# Side-chain replacements in a nanobody against a Nitrospira ankyrin repeat protein

Target, an ankyrin repeat protein from unclassified Nitrospira: MAGDTTGARQSVSGIANRSYLREAWQTILFVAAGHRDVQGVKDTIVSCPDQSLLRCHAYRDIPLDFLKDGNLAGAVEIAQTMGDCGGLPLLLIVVYLMDKGDLVRARETLPHIADDGIRTFILNMMDERQEKDRDRPDTSHP

Starting nanobody, numbered sequentially along its chain: DVQLQESGGGLVQAGGSLRLSCAASGSILSFWLIGWWRQAPGKEREFVARILGNSDTKLADSVKGRFTISIDSAENTLALQMNRLKPEDTAVYYCFAINRRLYWGQGTQVTVSS

All structures and outcomes here are computed predictions, untested by experiment.

## N to K at position 99

Binder N99, in CDR3, only grazes target I118. What happens with lysine there?

Prediction: The replacement is predicted to be damaging. No reliable pose emerges, and so faint an original contact does not explain why.

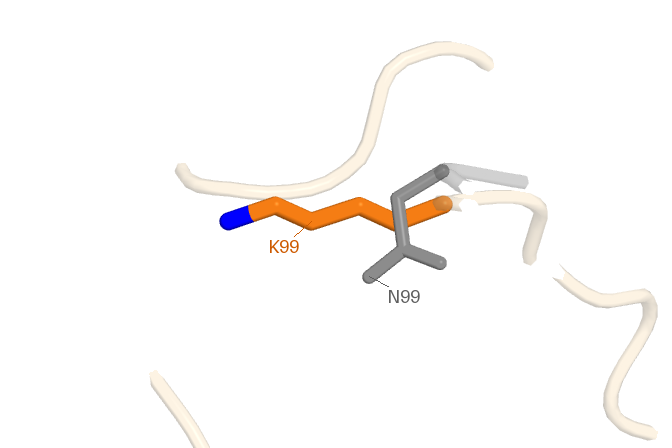
N to K at position 99, old side chain gray and new orange, with no target residue (blue elsewhere) near enough to draw. Throughout, dashed lines are the polar contacts of just the one model drawn; the text goes by what most predictions agree on, which may be fewer bonds.

## I to L at position 98, R to A at position 101

In CDR3, I98 rests against target I118 and F121, while R101 brushes target D115 and I118. How do leucine and alanine fare?

Prediction: Together they are predicted to be damaging, leaving the binder's placement uncertain. Leucine's different branching may fit less well, but its effect is not isolated.

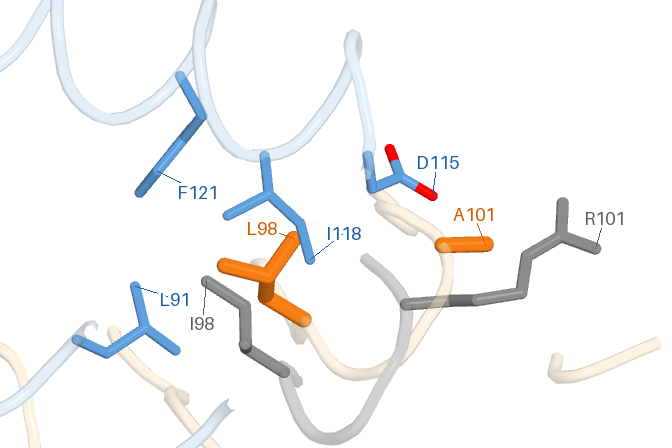
I to L at position 98 and R to A at position 101, with target L91, D115, I118 and F121.

## R to A at position 101

What if alanine replaces only binder R101, which lightly touches target D115 and I118?

Prediction: This too is predicted to be damaging, with no dependable pose. A polar side chain may be preferable beside the acidic D115.

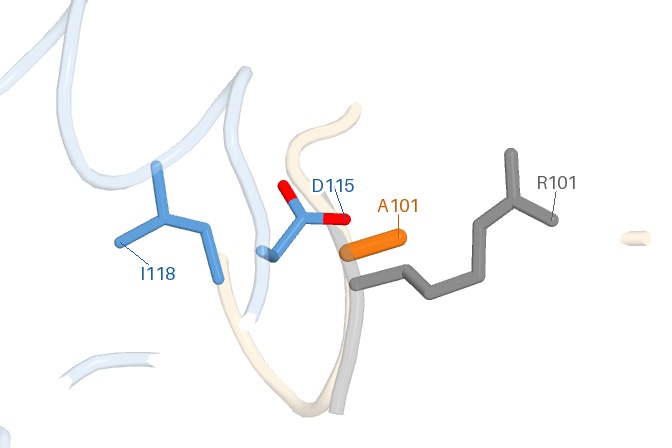
R to A at position 101, with target D115 and I118.

## L to F at position 52

L52, in CDR2, lies against target L92 and V95. What does phenylalanine do here?

Prediction: The step is predicted to be damaging. The binder cannot be placed reliably; perhaps the rigid ring fits this aliphatic patch poorly.

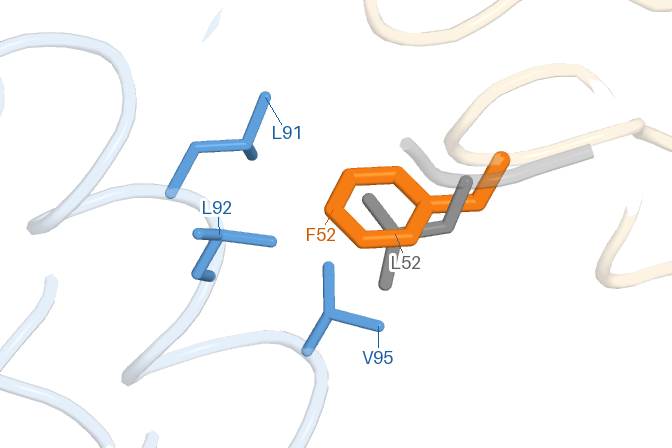
L to F at position 52, with target L91, L92 and V95.

## G to N at position 53, R to Y at position 100

G53, in CDR2, skims target R60, and R100, in CDR3, skims target D84, D115 and I118. What follows from asparagine and tyrosine?

Prediction: The pair is predicted to be tolerated, and the starting design remains the incumbent. N53 meets target L92 and Y100 meets target D84, without net benefit.

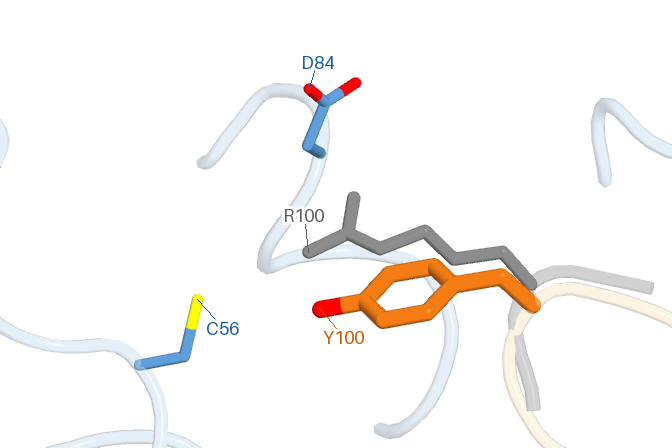
R to Y at position 100, with target C56 and D84.

## L to Y at position 33, R to N at position 101

L33, in CDR1, just reaches target L91 and F121, as binder R101 does target D115 and I118. How do tyrosine and asparagine compare?

Prediction: They are predicted to be tolerated, but are not kept. In a different pose, Y33 leans on target I118 and N101 has no lasting contact. The new packing may offset losing the arginine.

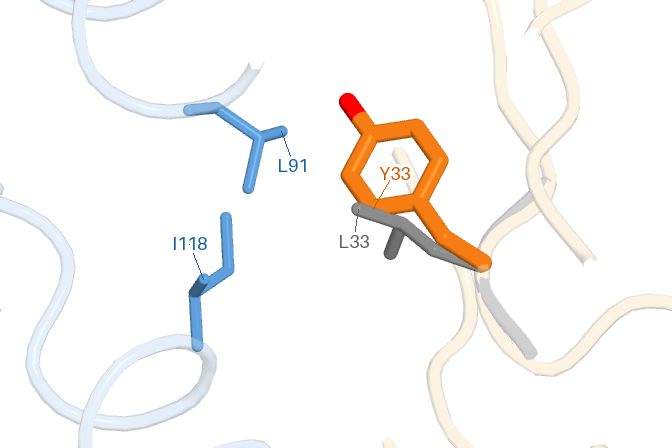
L to Y at position 33, with target L91 and I118 and the old binder laid onto the new pose.

## G to A at position 53, R to G at position 100

Binder G53 grazes target R60, and binder R100 grazes target D84, D115 and I118. What about alanine and glycine?

Prediction: This pair is predicted to be advantageous and gives a new incumbent. A53 settles against target L88, while G100 still brushes target D115 and I118. The added methyl may extend the hydrophobic contact, or glycine may relax CDR3; neither can be credited alone.

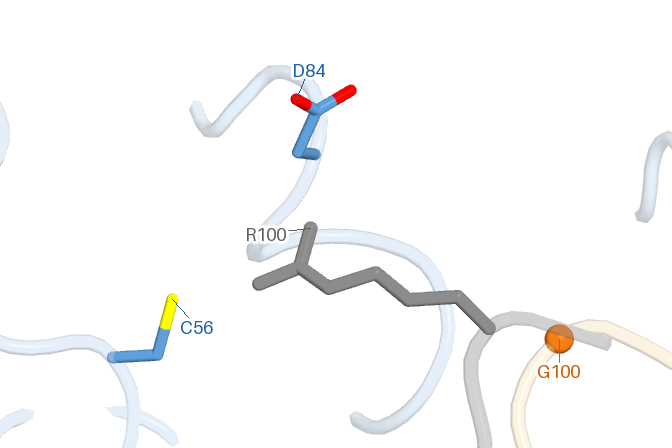
R to G at position 100, with target C56 and D84.

## L to D at position 29, S to D at position 55

Neither L29 in CDR1 nor S55 in CDR2 touches the target consistently. What comes of making both aspartate?

Prediction: The step is predicted to be advantageous, and both replacements carry forward. Neither aspartate makes steady contact either, so the contacts leave the gain unexplained.

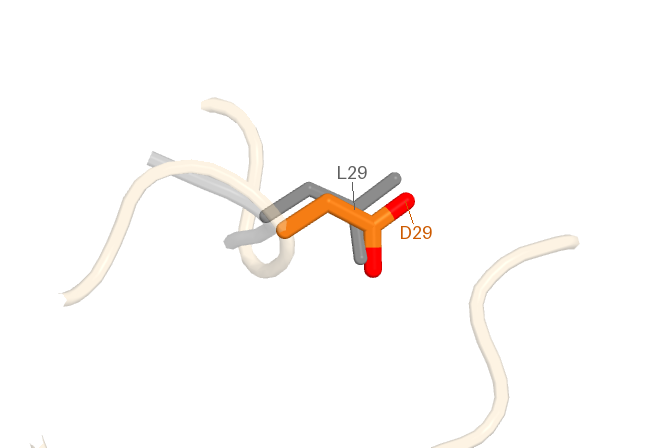
L to D at position 29, with no target residue near enough to draw.

## W to S at position 32, N to W at position 54

W32, in CDR1, covers target G87, L88 and L91, while N54, in CDR2, skims target R60, D61, L64 and L92. What if they become serine and tryptophan?

Prediction: The exchange is predicted to be severely damaging. S32 keeps only target L88, which binder A53 no longer packs against. W54 meets target H57, R60 and L88, and binder W37 gains target N124. These additions apparently cannot replace a broad ring lying on the helix, though W54 may carry its own cost.

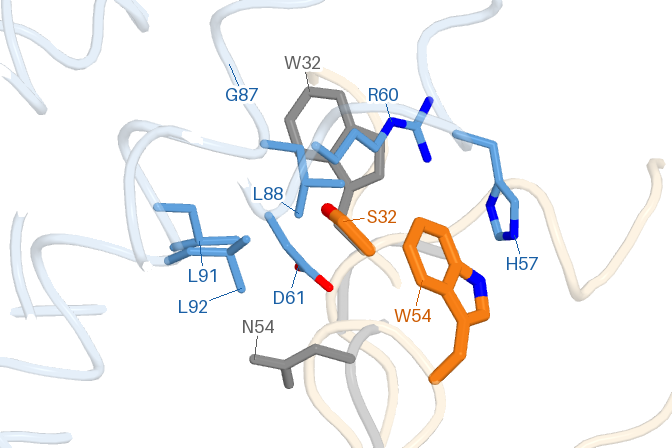
W to S at position 32 and N to W at position 54, with target residues including R60, G87, L88 and L91.

## W to H at position 32, K to R at position 58

Binder W32 lies on target G87, L88 and L91, and framework K58 sits near the likewise positive target R129. How do histidine and arginine fare?

Prediction: They are predicted to be strongly damaging, and no trustworthy pose results. Histidine offers a smaller, more polar ring, and arginine preserves the charge conflict; either may contribute.

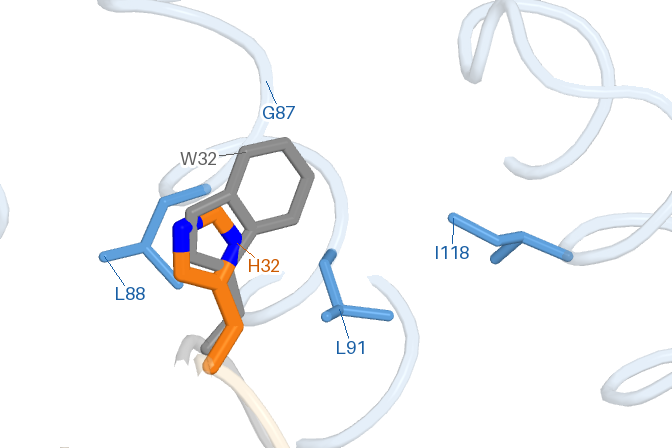
W to H at position 32, with target G87, L88, L91 and I118.

## A to G at position 53, G to R at position 100

Binder A53 contacts target L88 and makes a backbone hydrogen bond to target R60; binder G100 brushes target D115 and I118. What if both revert, with the aspartates in place?

Prediction: Reverting is predicted to be damaging. G53 keeps the hydrogen bond but loses L88, and R100 makes only the same faint contacts. This fits a useful methyl at position 53 without proving it.

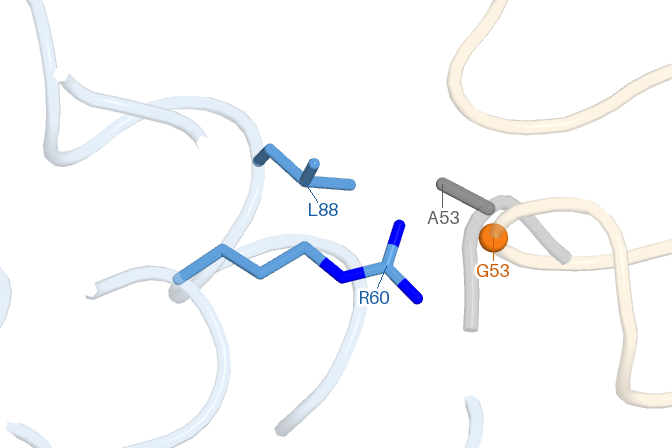
A to G at position 53, with target R60 and L88.

## L to Q at position 52, L to G at position 102

Binder L52 presses against target L92 and V95, and L102, in CDR3, against target F121. What do glutamine and glycine bring?

Prediction: The combination is predicted to be highly damaging, with no reliable placement. Removing hydrophobic side chains from two patches at once is the likely cause.

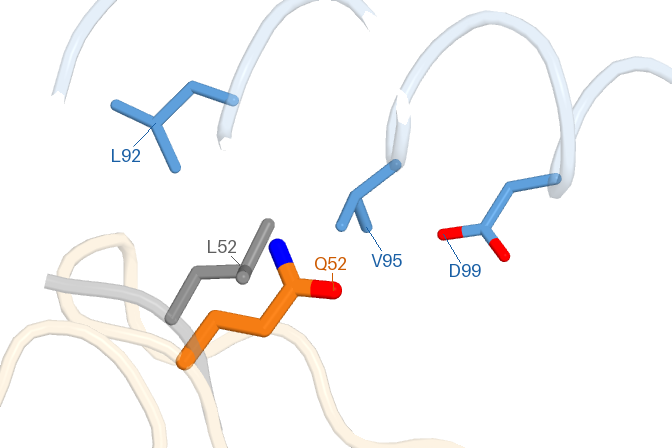
L to Q at position 52, with target L92, V95 and D99.

## L to H at position 33, L to I at position 52

In the incumbent, L33 rests on target L91, and L52 on target L92 and V95. What happens with histidine and isoleucine?

Prediction: This step is predicted to be severely damaging, and the pose is uncertain. Histidine may be too polar for its surroundings, or isoleucine may branch in an awkward place.

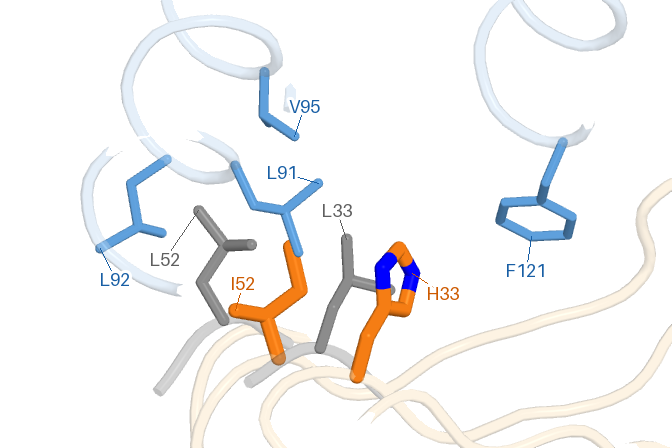
L to H at position 33 and L to I at position 52, with target L91, L92, V95 and F121.

## L to M at position 33

What if methionine alone replaces binder L33, which contacts target L91?

Prediction: Methionine is predicted to be highly advantageous and joins the incumbent. M33 holds target L91 and also packs against target F121, while binder W37 gains target N124. The flexible, unbranched, nonpolar chain probably bridges the two helices better than leucine.

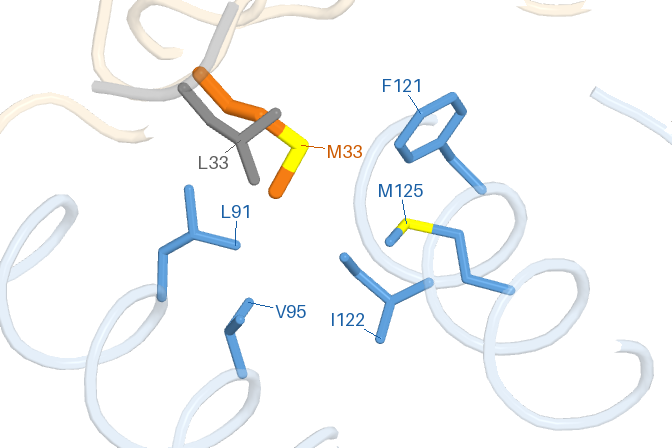
L to M at position 33, with target L91, V95, F121, I122 and M125.

## A to G at position 53, G to R at position 100, alongside M33

Binder A53 still engages target R60 and L88, and binder G100 grazes target D115 and I118. How does reverting both fare now?

Prediction: Again it is predicted to be damaging. The pose shifts: G53 keeps its hydrogen bond but loses L88, and R100 stays peripheral. Binder L52 gains target L91 and binder K58 forms a salt bridge with target D99, while binder W37 loses target N124. The gains apparently do not cover the losses.

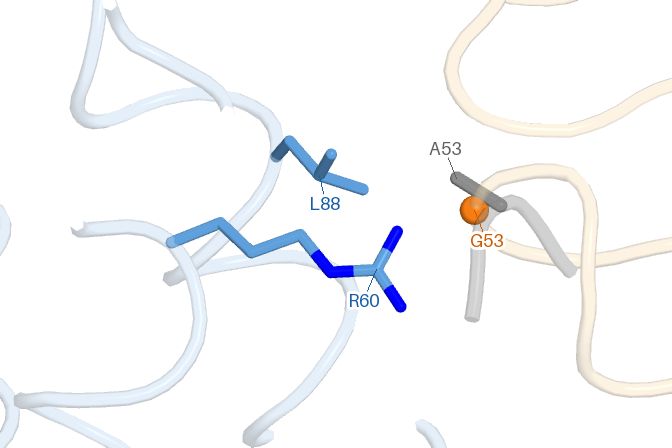
A to G at position 53, with target R60 and L88.

## What does this target want from a binder?

The best design carries D29, M33, A53, D55 and G100, and its confidently modelled interface is predicted to be far better than the starting one.

Final sequence: DVQLQESGGGLVQAGGSLRLSCAASGSIDSFWMIGWWRQAPGKEREFVARILANDDTKLADSVKGRFTISIDSAENTLALQMNRLKPEDTAVYYCFAINGRLYWGQGTQVTVSS

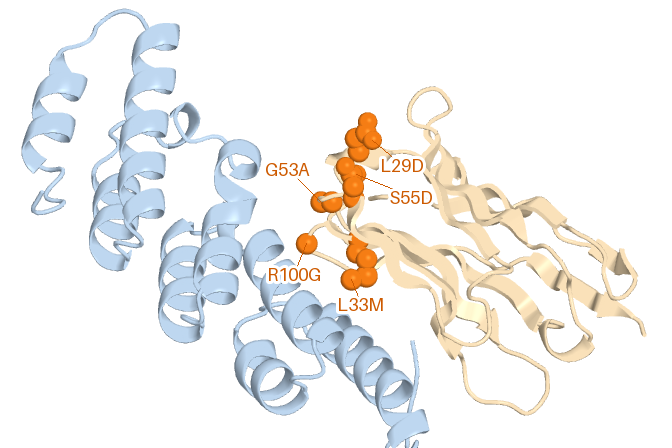
The final complex, target pale blue and binder pale orange, with side chains that differ from the start as orange spheres.

The predictions favor hydrophobic coverage of two target helices. Binder W32 and L52 cover the stretch from target G87 to V95. Binder W37, F96, I98, L102 and W104 surround target F121, and binder F47 rests on target M125. A flexible methionine at position 33 links the patches, and binder R50 adds a salt bridge to target D99.

They also favor alanine at position 53 paired with glycine at 100, and the aspartate pair at 29 and 55. They disfavor lysine at 99, alanine at 101 and phenylalanine at 52. Every step that shrinks W32 or replaces L52 fares worse, though mostly alongside another replacement, so a large aromatic at 32 and leucine at 52 are the safest choices.